The starting design is a nanobody that sits against strands and loops of a YolD-like family protein from Bacillales. Every structure and binding effect described here is computed rather than measured.

Target: MQKSYTRWHGLFVSEHPSPATDEPIIDPQPLLSASERRDIHEMLAIAFERKCPVFIQSWQDRHFHYHRGTIRQIDEEQEILIYLDPFGEWPLSLNTITSVHMLE

Starting binder: QVQLVEYGGGSVQAGGYLRLSCVASGSVHSINAMGWYRQAPGKERELVASITRLGYTNYADSVKGRFTISRDNAKNTVYLQMNSLKPEDTAVYYCAALIYSLGSTIYWGQGTQVTVSS

Folding the sequences together gives this model.
Amino acid sequence: MQKSYTRWHGLFVSEHPSPATDEPIIDPQPLLSASERRDIHEMLAIAFERKCPVFIQSWQDRHFHYHRGTIRQIDEEQEILIYLDPFGEWPLSLNTITSVHMLE
Amino acid sequence: QVQLVEYGGGSVQAGGYLRLSCVASGSVHSINAMGWYRQAPGKERELVASITRLGYTNYADSVKGRFTISRDNAKNTVYLQMNSLKPEDTAVYYCAALIYSLGSTIYWGQGTQVTVSS
């Protein structure tokens, strides 16, 4: 198992007033119920069908990440979606998604 | 606020190489993706390469295999390595940063000129 913990000092790193400690800053992983996961799946499917832009929160590598764009593809077998934003089309693992909002 | 400053532009012969860098400052923790756009005279600004917070990259078809985007988080810097340069690559290159926490806002650098002579 590769140890890939990286202390991020700048780009893509949350800024906090730091006490004099060396402890890393991480976001606690959310525990989603089965019904919350079903609601997420349903909202993604609706947004994809309607071509409605979405705002998505995911949890990966001990941090929340944010994604905004239009869903271009949902692949249930590979458990990914592809979304489009101004910088390109990007994969996002379905099992990392913690919330979804349709933007209208 | 995010400020972006580009470095590394210049003139080179076809077949040569250049490396651009973009140093970000300010609220850099809010950046969801960074990239490079370019604009040649009389043309619209076009995406060249981009990199996300998660490390995914994207390239315009015209530069695939020749250009590489990368980052150094300790230096708040994103790089564009440009190899096998062609006269068609001549343009002003702009660093761009995408922030979703302020809506869908794109911040731009001042641009750096790249000129490729045949």

Numbering runs sequentially along each chain, not by an antibody scheme, and all edits are to the binder. Binder residues A33, Y37, L47, S50, A96 and L98 surround the target's F87. In CDR2, T52, Y56 and N58 meet target W90. CDR1 lies against target G10 and L11, while Y100 in CDR3 rests along target Y66 to R68 and hydrogen-bonds to target D85. This design is the first template, meaning the best design so far.

## Round 1: position 56

Q: Would one anticipate weaker predicted binding from Y to V at position 56?

A: Yes, weaker binding is predicted, so the template stays. The tyrosine lies against target W90 and P91, whereas the valine variant cannot be placed reliably. A short, branched side chain probably covers those rings poorly.

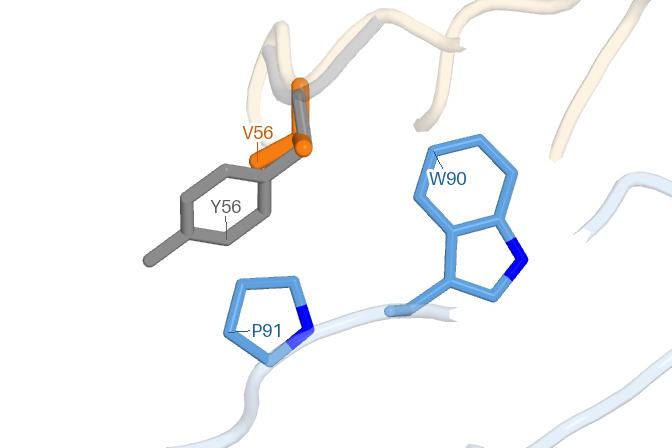
Y to V at position 56 beside target W90 and P91, with the old side chain gray, the new one orange and target residues blue. Only one of the repeated predictions is pictured each time, with dashes for its possible hydrogen bonds; only those that persist from model to model count as bonds in the text.

## Round 2: position 54

Q: Would you expect L to F at position 54 to loosen the binder's hold?

A: Yes, the predicted hold loosens, and leucine stays. It touches target Q60 and H65, and with phenylalanine no dependable arrangement emerges. The larger, rigid ring may fit this spot less well.

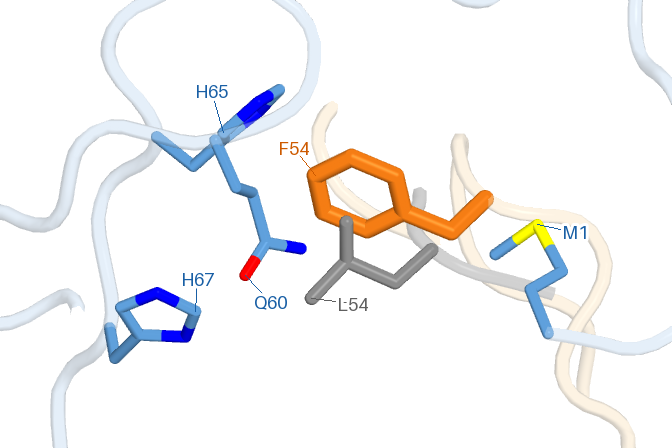
L to F at position 54, with target Q60, H65 and H67.

## Round 3: positions 102 and 104

Q: Are L to F at position 102 and S to L at position 104 predicted to strengthen binding?

A: No, predicted binding is comparable, and the template stands. Binder L102 has no steady contact, and its replacement only grazes target R68. Leucine at 104 keeps the serine's contact with R68 and adds target P86, without a net benefit for the pair.

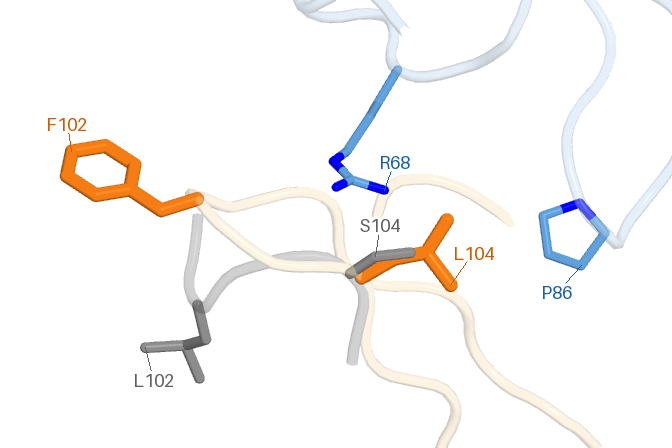
L to F at position 102 and S to L at position 104, with target R68 and P86.

## Round 4: positions 52 and 56

Q: Would one anticipate weaker predicted binding from T to Q at position 52 with Y to H at position 56?

A: No, far better binding is predicted, and this becomes the template. Both positions still meet target W90, and histidine retains target P91. Glutamine, longer than threonine, adds a hydrogen bond to target Y83. Nearby, binder N58 shifts its hydrogen bond from the backbone of target F87 to that of E89. The added polar link plausibly helps, but neither edit can be credited alone.

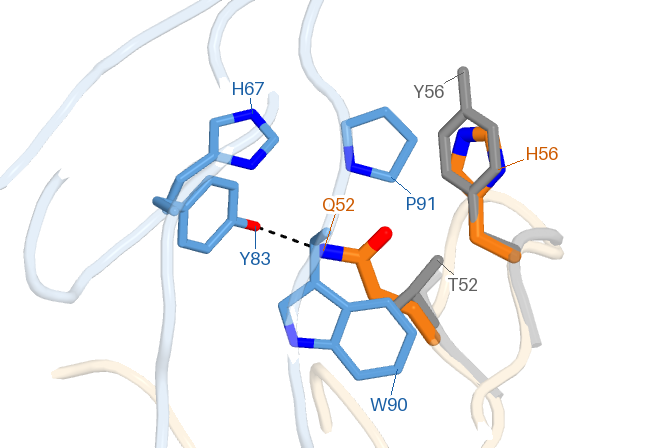
T to Q at position 52 and Y to H at position 56, with target Y83, W90 and P91.

## Round 5: positions 33 and 35

Q: Would you expect A to I at position 33 with G to L at position 35 to loosen the hold?

A: Yes, the modelled hold loosens greatly, and both are dropped. Binder A33 sits against target F87, which binder G35 just brushes. The variant has no trustworthy placement, perhaps because the added bulk fills space the ring needs.

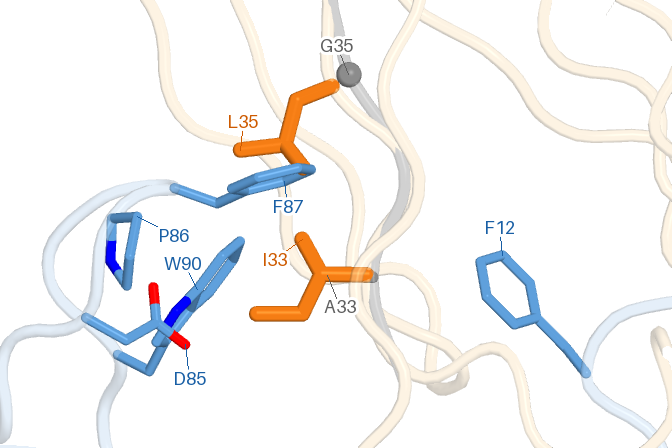
A to I at position 33 and G to L at position 35, laid onto the template's pose, with target P86, F87 and W90.

## Round 6: positions 35 and 53

Q: Are G to R at position 35 and R to H at position 53 predicted to strengthen binding?

A: No, predicted binding is far weaker, and neither is kept. In the template, R53 lies against target F12 and hydrogen-bonds to its backbone. The variant's placement is uncertain: histidine may lose that grip, or arginine may force bulk and charge beside target F87.

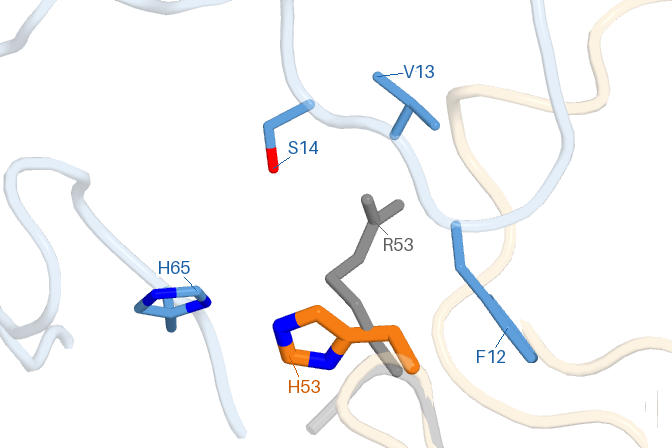
R to H at position 53, laid onto the template's pose, with target F12, V13 and S14.

## Round 7: positions 33 and 56

Q: Would one anticipate weaker modelled binding from A to M at position 33 with H to Y at position 56?

A: Yes, far weaker binding is predicted, so the template stays. Its contacts here with target F87, W90 and P91 give way to an unresolved arrangement. Methionine may crowd F87, but restoring tyrosine could also contribute.

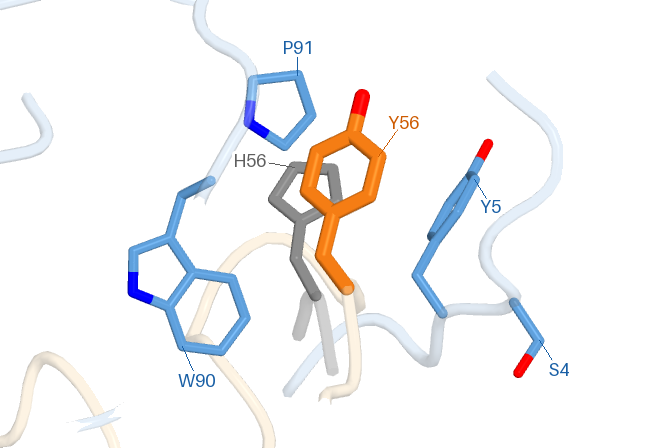
H to Y at position 56, with target W90 and P91.

## Round 8: position 102

Q: Would you expect L to F at position 102 alone to loosen the hold?

A: No, the predicted hold is about the same, and leucine stays. A glancing contact with target R68 becomes a backbone hydrogen bond, which needs no aromatic ring. Binder V28 and N76 stop nestling against target L11, possibly offsetting any gain.

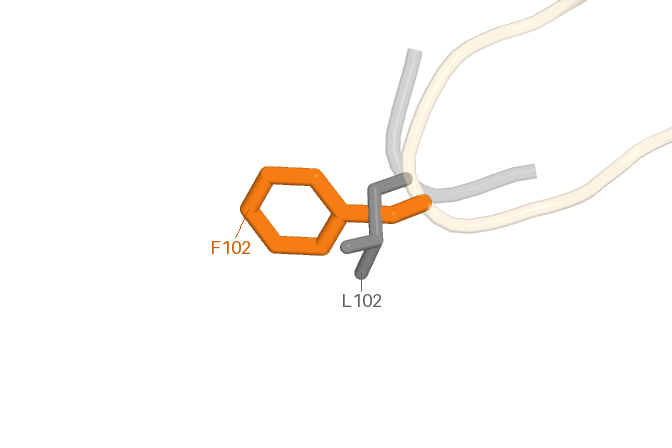
L to F at position 102, with no target residue near enough to draw.

## Round 9: position 56

Q: Is H to M at position 56 predicted to strengthen binding?

A: No, predicted binding is weaker, so histidine stays. Methionine still meets target W90 and P91, but some contacts elsewhere with target L11, F87 and G88 disappear. A compact ring may seat the binder better than a flexible chain.

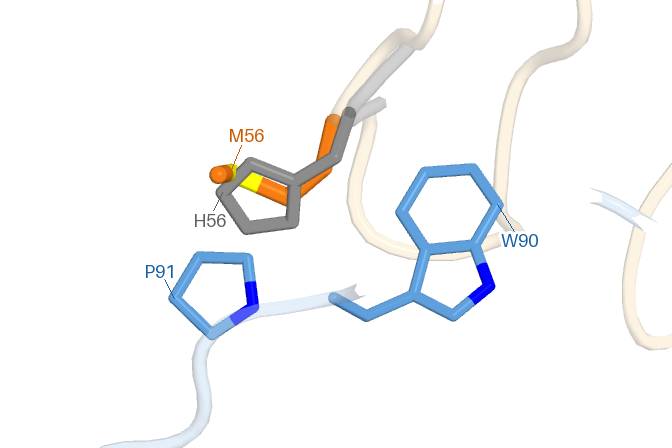
H to M at position 56, with target W90 and P91.

## Round 10: positions 52 and 103

Q: Would one anticipate weaker computed binding from Q to W at position 52 with G to Y at position 103?

A: Yes, much weaker binding is predicted, and both are discarded. The variant cannot be positioned with confidence. Tryptophan removes the amide that bonds to target Y83, while tyrosine replaces a flexible glycine skimming target R68. Either could be responsible.

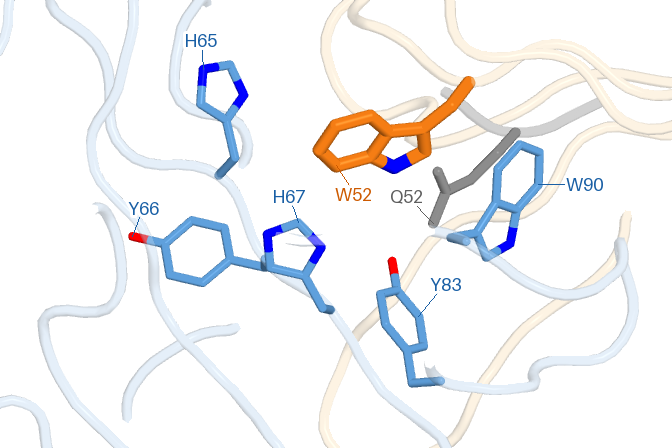
Q to W at position 52, with target H67, Y83 and W90.

## Round 11: position 58

Q: Would you expect N to Q at position 58 to loosen the hold?

A: Yes, the computed hold loosens, and asparagine remains. Glutamine still touches target W90 and bonds to the backbone of target E89, but loses target G88. Its extra methylene may spoil a close fit against this turn.

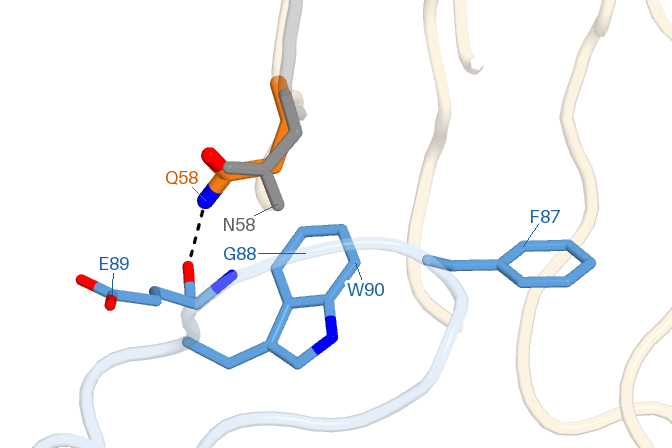
N to Q at position 58, with target F87, G88, E89 and W90.

## Round 12: position 104

Q: Is S to L at position 104 alone predicted to strengthen binding?

A: Yes, predicted binding is stronger, and this becomes the template. Serine's hydrogen bond to target R68 is traded for contact with both R68 and target P86. Leucine probably suits the proline ring and the arginine's hydrocarbon stem. Round 3 shows the same leucine contacts without a gain, so the benefit may depend on the template or on position 102.

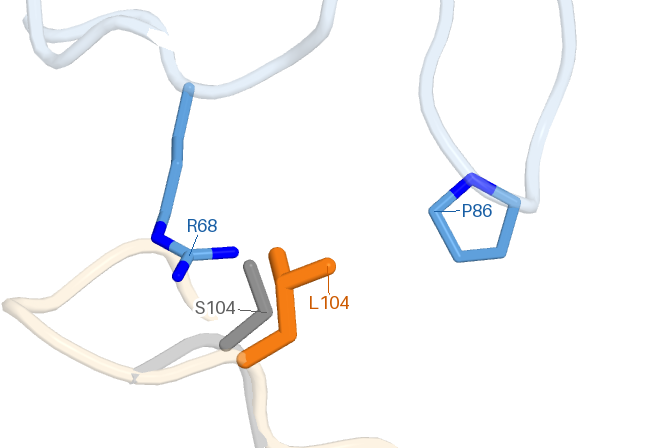
S to L at position 104, with target R68 and P86.

## Round 13: positions 52 and 56

Q: Would one anticipate weaker predicted binding from Q to T at position 52 with H to Y at position 56?

A: Yes, far weaker binding is expected, so Q52 and H56 stay. Target W90 and P91 remain covered, and threonine makes a backbone hydrogen bond to target W8. However, the bond to target Y83 vanishes, along with several CDR1 contacts to target G10 and L11. This reversal supports the round 4 pair without separating its members.

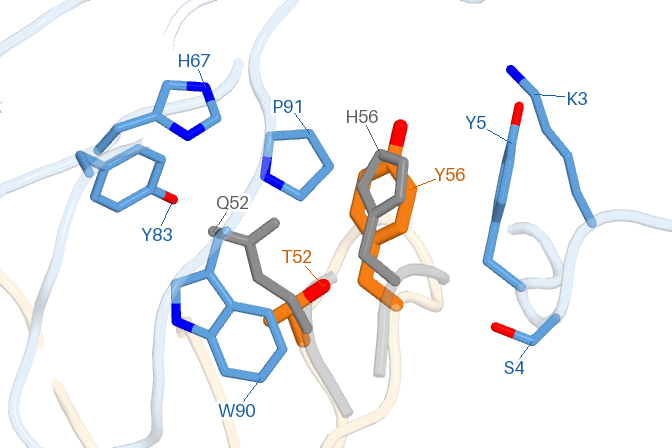
Q to T at position 52 and H to Y at position 56, with target Y83, W90 and P91.

## Round 14: positions 50 and 104

Q: Would you expect S to L at position 50 with L to H at position 104 to loosen the hold?

A: Yes, the predicted hold loosens sharply, and neither is retained. Binder S50 touches target F87 and W90 and hydrogen-bonds to the F87 backbone, which a leucine side chain cannot do. Histidine may also suit target R68 and P86 less well. Without a reliable structure for the variant, the cause stays open.

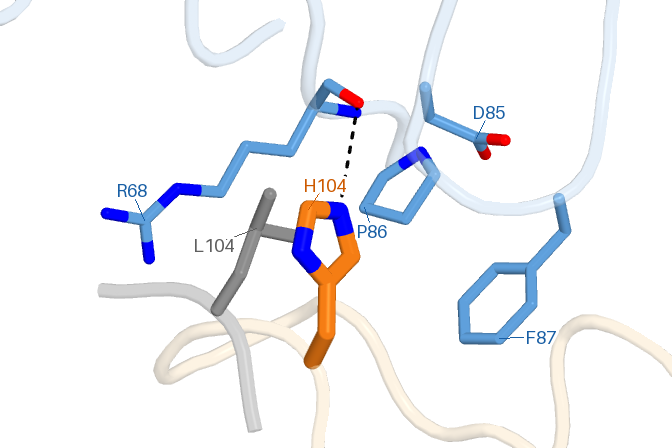
L to H at position 104, with target R68, D85 and P86.

## Round 15: positions 97 and 103

Q: Are A to P at position 97 and G to S at position 103 predicted to strengthen binding?

A: No, modelled binding is far weaker, and the template stands. Binder A97 and G103 only brush target F87 and R68, respectively, so contacts explain little. The variant finds no clear seat, possibly because both edits restrict the backbone and reshape CDR3.

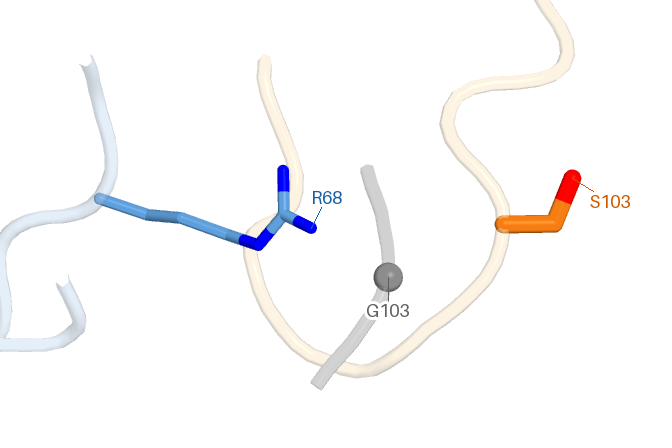
G to S at position 103, laid onto the template's pose, with target R68.

## Round 16: position 53

Q: Would one anticipate weaker modelled binding from R to K at position 53?

A: No, comparable binding is predicted, and arginine stays. Lysine loses the hydrogen bond to the backbone of target F12 but still lies against that residue, suggesting that a long, positive side chain can manage without the bond.

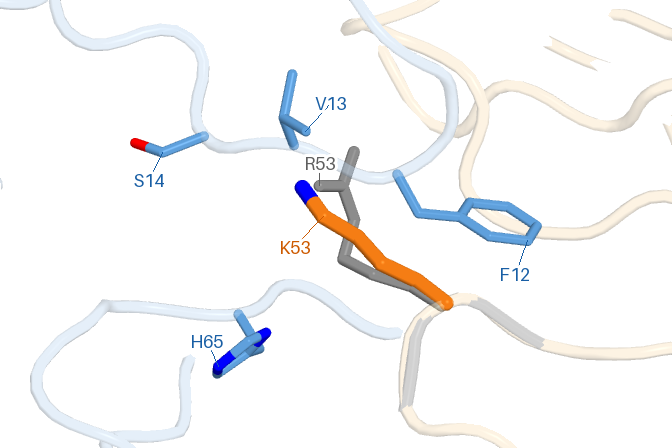
R to K at position 53, with target F12, V13 and S14.

## What this target wants

The best design carries T to Q at position 52, Y to H at position 56 and S to L at position 104. It is predicted to bind far better than the start, with moderate confidence in the modelled interface.

Final binder: QVQLVEYGGGSVQAGGYLRLSCVASGSVHSINAMGWYRQAPGKERELVASIQRLGHTNYADSVKGRFTISRDNAKNTVYLQMNSLKPEDTAVYYCAALIYSLGLTIYWGQGTQVTVSS

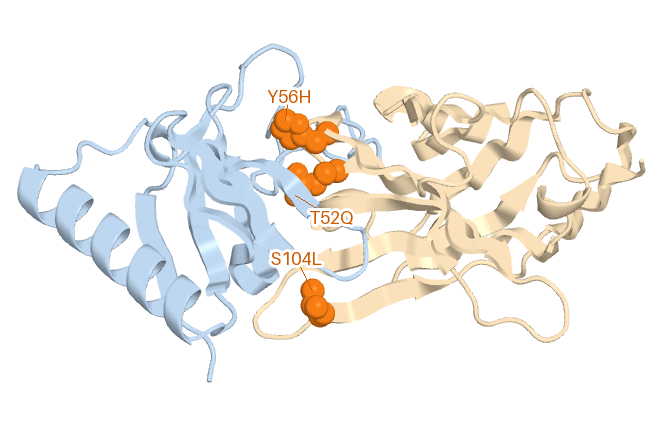
The whole final complex, with the target pale blue, the binder pale orange and side chains that differ from the start as orange spheres.

The predictions favor a binder that cradles target F87 with small residues at 33, 35 and 50, supported by binder Y37, L47 and L98. Around target Y83 and W90, they favor glutamine at 52 paired with histidine at 56, and the short amide of asparagine at 58. In that setting, leucine at 104 suits target R68 and P86, while position 53 accepts arginine or lysine and position 102 accepts leucine or phenylalanine. Binder V28, M34 and Y100 also line the interface, though no edit tests them.

The predictions disfavor phenylalanine at 54, valine or methionine at 56, and glutamine at 58. They also argue against bulk around target F87, tryptophan at 52, proline at 97 and replacing glycine at 103, although those warnings rest on paired edits.